Designing a minibinder against Chromobacterium fructose-1,6-bisphosphatase

The binder covers a surface of Chromobacterium fructose-1,6-bisphosphatase made of several strands and their neighboring loops. The target's strands present W33, I35, I121, F127 and M153, with charged D37 and R117 nearby, and a loop near its N-terminus adds F6 and R11. The 78-residue binder meets this surface mainly with helices 1 and 3. Every structure and binding effect described here is computed, not measured.

Target sequence: MTSAGFDTRCRHAHSVEEFSYLWDGSEEGWVLWRIRDDRSQISLNFDTAGPSISQIKILKKIIPAYQALSASELLKTLRGKSCLEFEELSGREAKVIADKLKQAGMQCIEKVSRQIRYGFIKNGSMFLTVENDLLHQAVVERAIKECMPMHDMES

Starting binder: SKKMTKKMLKNSIDNLLKIIKEAGIDSDEVKELKSILESRYKDLENHEMDSSELIDNLDILYDIAAKLQRIIEAAEEQ

Predicted structure:
Amino acid sequence: MTSAGFDTRCRHAHSVEEFSYLWDGSEEGWVLWRIRDDRSQISLNFDTAGPSISQIKILKKIIPAYQALSASELLKTLRGKSCLEFEELSGREAKVIADKLKQAGMQCIEKVSRQIRYGFIKNGSMFLTVENDLLHQAVVERAIKECMPMHDMES
Amino acid sequence: SKKMTKKMLKNSIDNLLKIIKEAGIDSDEVKELKSILESRYKDLENHEMDSSELIDNLDILYDIAAKLQRIIEAAEEQ
Repeated sequence: MTSAGFDTRCRHAHSVEEFSYLWDGSEEGWVLWRIRDDRSQISLNFDTAGPSISQIKILKKIIPAYQALSASELLKTLRGKSCLEFEELSGREAKVIADKLKQAGMQCIEKVSRQIRYGFIKNGSMFLTVENDLLHQAVVERAIKECMPMHDMES
Repeated sequence: SKKMTKKMLKNSIDNLLKIIKEAGIDSDEVKELKSILESRYKDLENHEMDSSELIDNLDILYDIAAKLQRIIEAAEEQ
């Protein structure tokens, strides 16, 4: 049952058939949103077994996660690494960071991928969250096969 | 076809804020989630947004919804 704007049925579900209400017409207003956006991973090359002192200063200036670390903490973390790979970011956020790093003289590579993600939203405001990734994907695949209404967003 | 709009996202924020108010949970985590929602609402009101910005906000709202659901369910089990 739903409560206070959540669909809590996904918390206890073990099978795709428990989500049949999404496509069988028993509950109006559910839409499958297909999101196509760029995600980007930035990689840095240090030429040596870790960044120089000047590269540490650049990293602290540009990378928000590193601003709170002391230079010695960051050096200790990165010592011995000839490269550093960041976690994926939105394409827009990654572009800003990569441009700043390149302008500061860092050897920086952006790996951009177009990704497709899905979400279920009822009446534009109620979210269905399926925490089990394998179940989520199976429900999405079934919803597509059952021709559930789908809307696209693309960046 | 229907497009995600600022209005849809603002409606979602209003719904999530209503859920927080009705739950009555006064934890630091819930206060943080509320602050994020209010910041997103203000930003949506004050700026034009492209599709990438709308997607970023949707992702934030999905994450908040999942966190709130976990928090409220845990509190109800007490």

Mutations are always in the binder. Each design is built on and compared with the baseline, the best design so far, which at first is the starting binder.

1. What does T5->S/A66->S/Q69->R do across helices 1 and 3? Result: Predicted affinity is about the same, so the starting binder remains the baseline. S5 gains a hydrogen bond to target H151, while S66 gives up alanine's contact with target T129. R69 stays against target F6 and trades a hydrogen bond to target T129 for a salt bridge with target E131. The gains and losses may cancel.

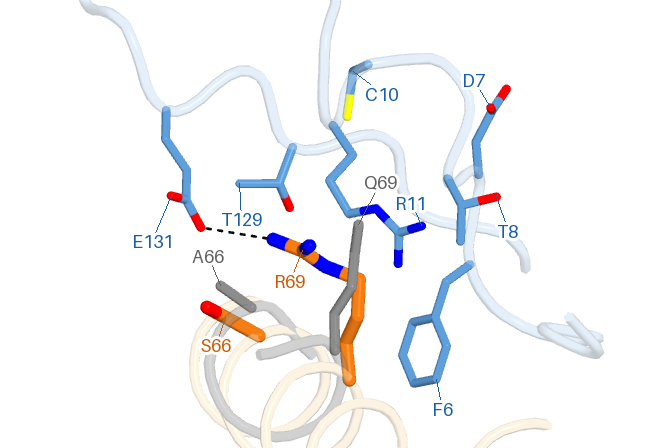
Q69->R and A66->S near target F6, T129 and E131, with old side chains gray, new ones orange and target residues blue. Here and below, any dashes link polar atoms that lie close in one sampled model; the description keeps to bonds found in a majority of the models.

2. How does S52->A in helix 3 affect binding? Result: The design is predicted to bind better and becomes the baseline. Serine only grazes target R92 and S155, and alanine grazes just S155. Elsewhere, binder T5 comes against target W33. These small shifts hardly explain the gain, which may owe something to alanine's greater preference for a helix.

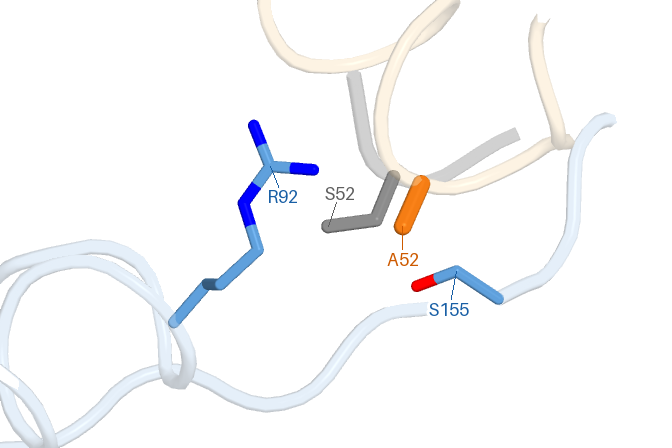
S52->A beside target R92 and S155.

3. What follows from A52->L/L54->V, both in helix 3? Result: This is expected to be a much weaker binder, and it is set aside. In the baseline, A52 just brushes target S155 and L54 just brushes target M153. The new complex is too uncertain to read contacts from. Leucine may crowd position 52, or beta-branched valine may unsettle the helix, but the two cannot be separated.

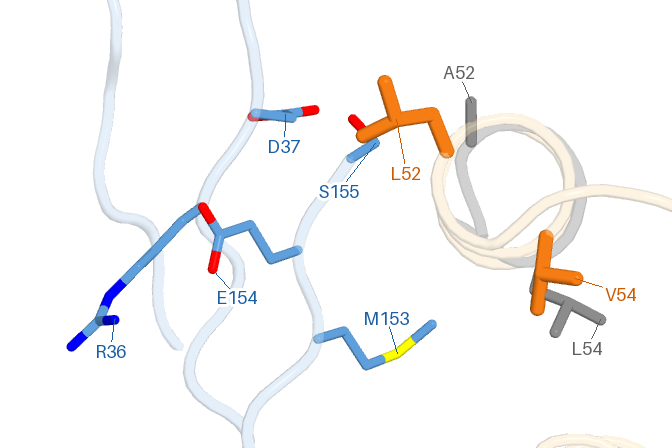
A52->L/L54->V laid onto the baseline's pose, near target D37, M153 and S155.

4. How does the binder fare with L58->M/L61->W in helix 3? Result: Predicted affinity falls sharply, and the baseline stands. L58 rests against target W33, I35 and F127, and L61 also leans on target F127. No reliable placement emerges for the mutant. Both replacements are hydrophobic, which suggests that this patch is sensitive to shape and size, though either mutation could be responsible.

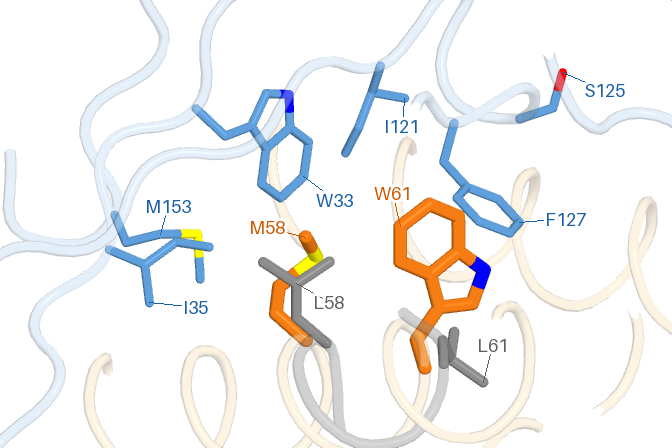
L58->M/L61->W by target W33, I35 and F127.

5. What is the effect of I19->T/Y62->F, in helices 1 and 3? Result: The pair is expected to enhance affinity and is carried forward. I19 lay against target A4, G5 and F6, and threonine keeps the F6 contact while hydrogen bonding to the G5 backbone. F62 loses tyrosine's hydrogen bonds to the backbone of target F120 and L128, but its ring still covers target G119, I121 and F127. Binder L16 and I72 also gain contacts with target G5 and F6, respectively. A polar group may suit the loop's backbone and a plain ring the hydrophobic strands, but neither mutation is tested alone.

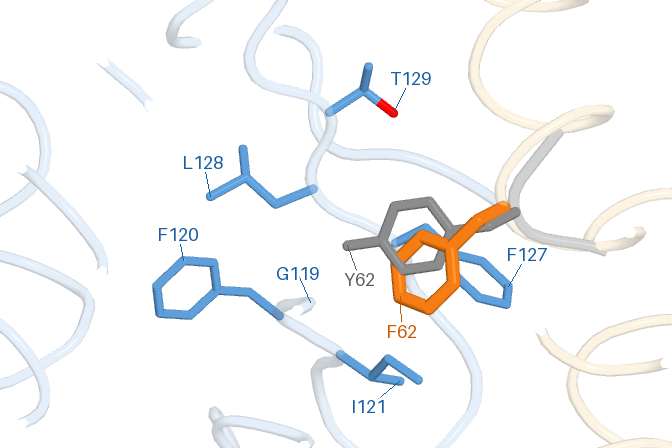
Y62->F among target G119, F120, I121, F127 and L128.

6. What does E53->D in helix 3 do? Result: Predicted binding is essentially unchanged, and the baseline is kept. Glutamate scarcely meets target R92, whereas the shorter aspartate forms a salt bridge with it. An ion pair at the edge of an interface competes with water, which may be why this one adds so little.

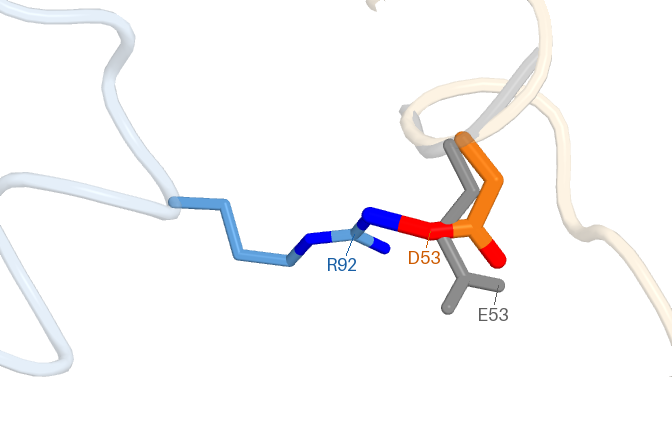
E53->D next to target R92.

7. How does A66->R in helix 3 compare? Result: The mutation is computed to be neutral and is not adopted. Arginine keeps alanine's contact with target T129 and extends to target E131, while binder Q69 gains a hydrogen bond to target T129. The position appears to have room for a long side chain without rewarding it.

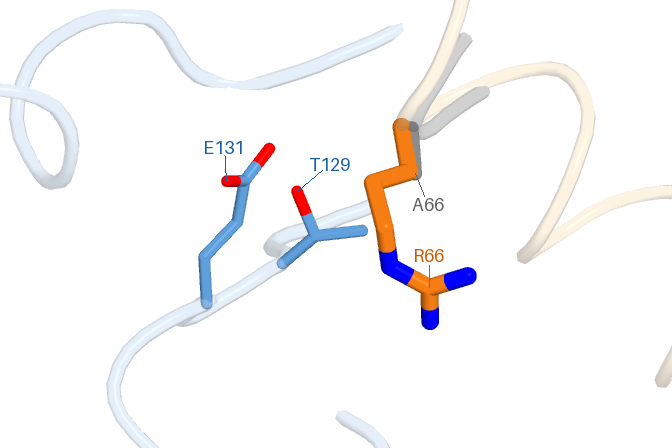
A66->R beside target T129 and E131.

8. What happens with N15->P/L16->I/D50->E, in helix 1 and a binder loop? Result: The combination is computed to be unfavorable and is dropped. N15 skims target S3, A4, G5 and S125, whereas proline presses against A4. I16 touches target G5 as leucine did, and E50 loses aspartate's salt bridge with target R92. The hydrogen bonds from binder S12 and T19 to the backbone of target G124 and G5 also vanish. Proline lacks the amide hydrogen a helix needs, so distortion of helix 1 is a plausible cause.

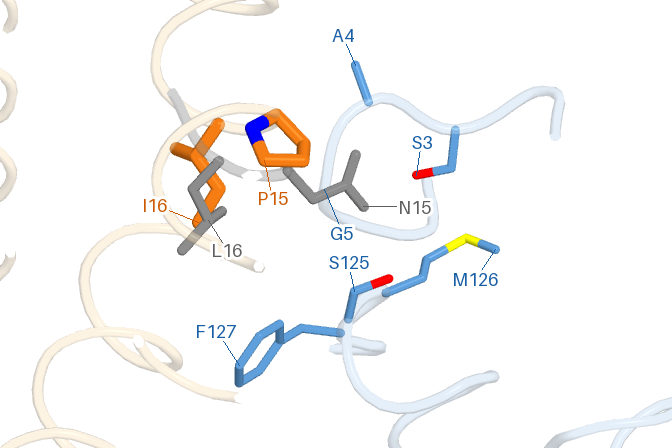
N15->P/L16->I near target A4, G5 and S125.

9. What comes of D50->E/E77->Y, in that loop and at the end of helix 3? Result: Predicted affinity holds about level, and so the baseline stays. The salt bridges from D50 to target R92 and from E77 to target R11 both disappear, and neither new residue finds a lasting partner. These outlying bridges seem dispensable, which makes the helix 1 mutations the likelier culprits in design 8.

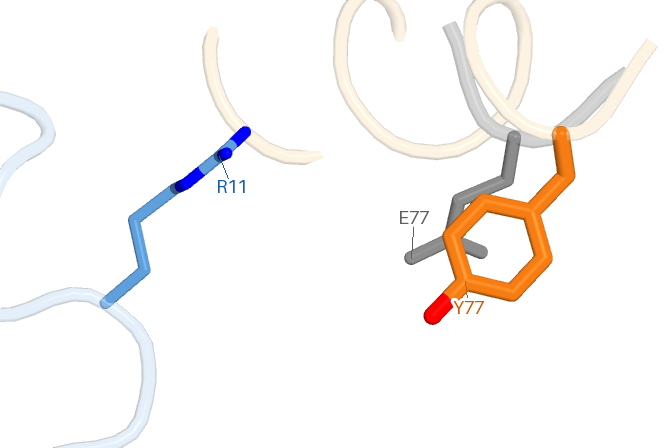
E77->Y near target R11.

10. How does E73->I in helix 3 affect the complex? Result: The design is predicted to bind about as well as the baseline and does not replace it. Isoleucine lies against target R11 just as glutamate does. Arginine has a nonpolar stem, so this contact may not need a negative charge.

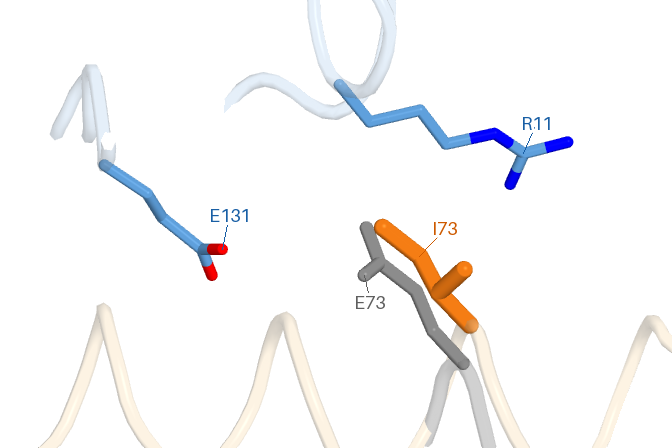
E73->I beside target R11 and E131.

11. What does L58->R in helix 3 do? Result: It is expected to reduce affinity greatly and is rejected. Leucine sits against target W33 and I35, and with arginine the binder can no longer be placed with any certainty. Burying a charge among hydrophobic side chains is the likely cost. Because the mutation comes alone, it singles out position 58 as sensitive.

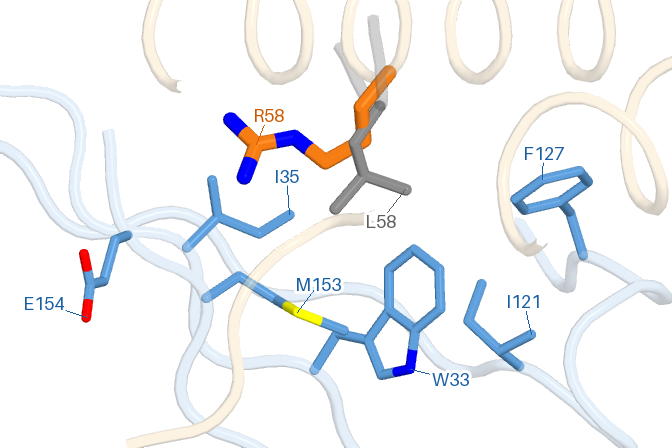
L58->R facing target W33, I35 and F127.

12. How does the binder respond to D50->S/E73->A, in the loop and helix 3? Result: There is no clear change in predicted affinity, and neither mutation is kept. S50 loses the salt bridge with target R92, while even alanine at 73 still reaches target R11. Together with designs 9 and 10, this suggests that both positions are tolerant.

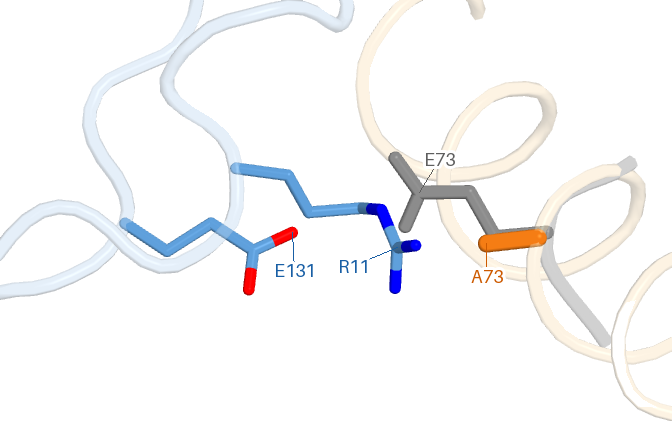
E73->A by target R11 and E131.

13. What follows from I55->M/E77->R in helix 3? Result: The design is predicted to bind worse, leaving the baseline in place. M55 touches the same target residues as isoleucine: I35, D37, M153, E154 and S155. R77 loses the salt bridge with target R11 and only grazes target H12. Losing that bridge was tolerated in design 9, so the cost may come from placing a positive charge near target R11, or from methionine's greater flexibility.

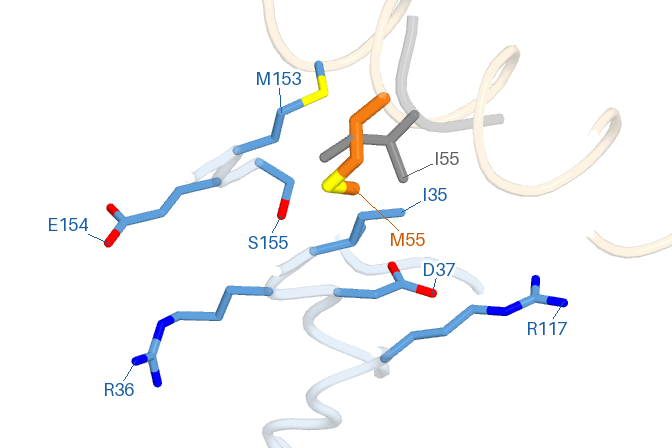
I55->M among target I35, D37, M153, E154 and S155.

14. What is the effect of S12->Y in helix 1? Result: Predicted affinity falls steeply, and serine stays. Serine hydrogen bonds to the backbone of target G124 and touches target F127. Tyrosine loses that bond but spreads across target I121, G124, S125 and F127. Elsewhere, binder M8 parts from target G124 and binder L58 from target W33, although binder K2 and M4 gain contacts. The large ring seems to wedge into a tight space and shift its neighbors.

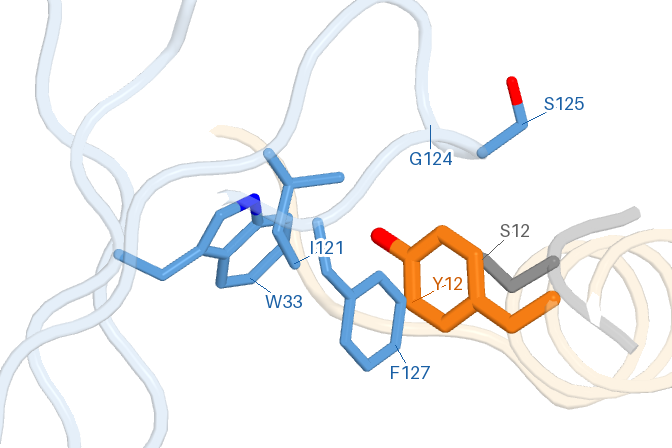
S12->Y near target I121, G124, S125 and F127.

15. How does N15->S/L54->Y/L58->F fare, across helices 1 and 3? Result: It is computed to be strongly unfavorable and is discarded. N15 and L54 make only glancing contacts in the baseline, while L58 is seated against target W33 and I35. The mutant has no trustworthy modelled arrangement. Two new rings may overfill the space. No single mutation can be blamed, but design 11 makes the loss of L58 a reasonable suspect.

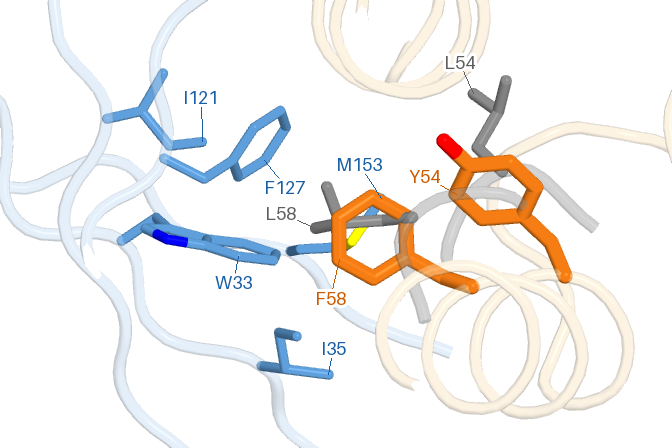
L58->F/L54->Y by target W33, I35 and M153.

16. What does M8->K in helix 1 do? Result: This is expected to be a weaker binder, so methionine is retained. Lysine touches target W33 and G124 as methionine does, and the hydrogen bond from binder T19 moves from the backbone of target G5 to that of A4. The contacts say little about the loss, but lysine's charge may be poorly hydrated in this largely nonpolar spot.

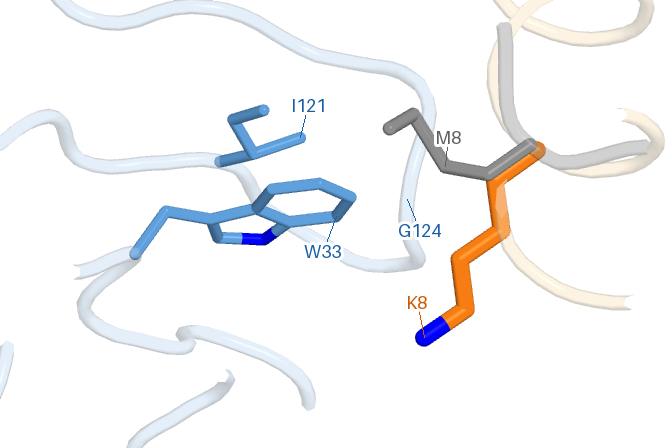
M8->K beside target W33, I121 and G124.

17. How does Q69->Y in helix 3 compare? Result: Predicted affinity falls, and the mutation is not kept. Glutamine lies against target F6. Tyrosine keeps that contact, adds target R11 and E131, and hydrogen bonds to the R11 backbone. The added contacts do not account for the outcome. Arginine was tolerated here in design 1, so a rigid ring may fit less easily than a flexible chain.

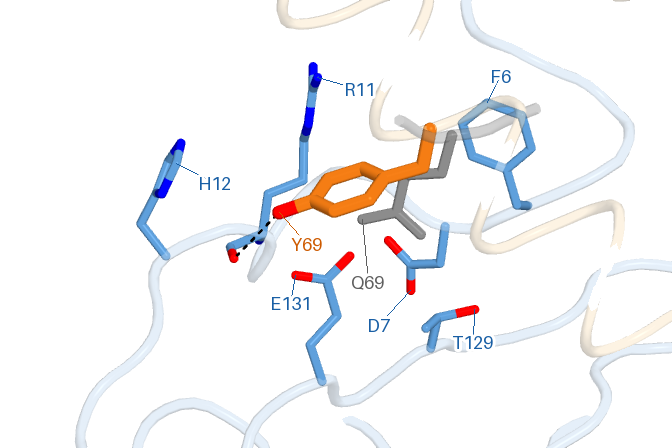
Q69->Y among target F6, R11 and E131.

18. What happens with T5->D/S12->G/S51->G, across helices 1 and 3? Result: The design is expected to be a stronger binder and becomes the baseline. D5 keeps threonine's contact with target M153 and adds a hydrogen bond to target H151. G12 gives up the hydrogen bond to target G124 and only skims that region, and G51 loosens serine's contact with target S155. Meanwhile, target R39 gains a hydrogen bond with the backbone of binder A52 and a salt bridge with binder D56. Smaller residues may let the helices settle differently, but the credit belongs to the three mutations together.

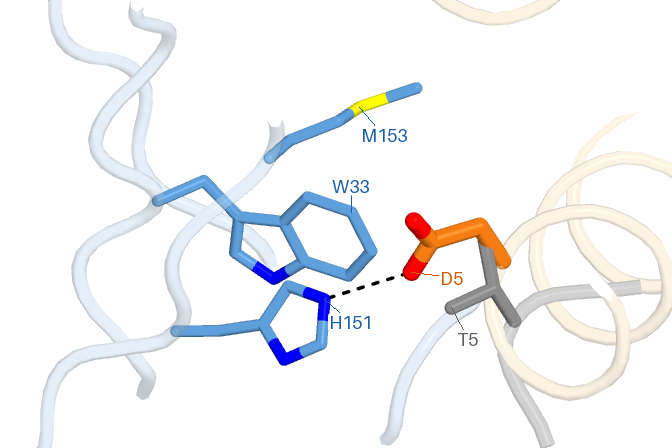
T5->D near target W33, H151 and M153.

Design 18 is the best overall, carrying T5->D/S12->G/I19->T/S51->G/S52->A/Y62->F. It is predicted to bind far better than the starting binder, and its interface is modelled with confidence.

Final binder: SKKMDKKMLKNGIDNLLKTIKEAGIDSDEVKELKSILESRYKDLENHEMDGAELIDNLDILFDIAAKLQRIIEAAEEQ

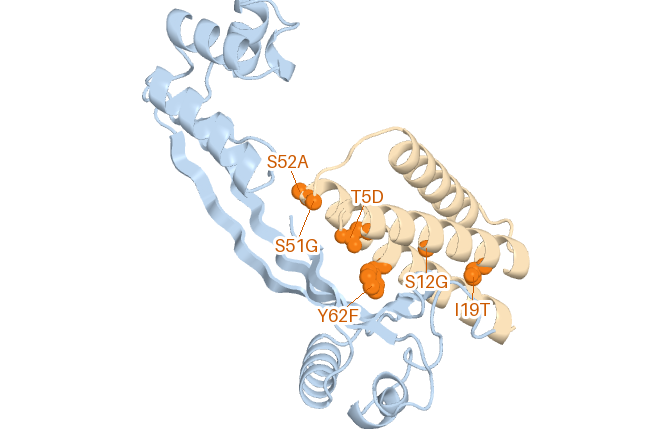
The final complex, with the target pale blue, the binder pale orange and side chains that differ from the start shown as orange spheres.

The predictions favor a binder with a well-fitted, uncharged center. Binder L58 against target W33, I35 and M153 is the clearest case, since every design that replaces it is predicted to bind much worse. Around it, binder M8 covers target W33, I55 meets target I35 and M153, and L61 and F62 share target F127. Binder A65, L68 and I72 gather around target F6.

Toward the edges, the predictions favor small residues at binder positions 12, 51 and 52, and polar ones at 5 and 19 that bond to target H151 and the G5 backbone. Of these, only A52 is supported by a single-mutation gain. In the final model, binder N15 hydrogen bonds to target A4 and S125, and binder D56 and D59 pair with target R39 and R117. Binder positions 50, 53, 66 and 73 accept the substitutions tried with little predicted effect.

The predictions argue against a positive charge at binder positions 8 and 58, tyrosine at 12 and 69, and probably proline within helix 1. Extra contacts or outlying salt bridges are not enough by themselves to raise predicted affinity for this target.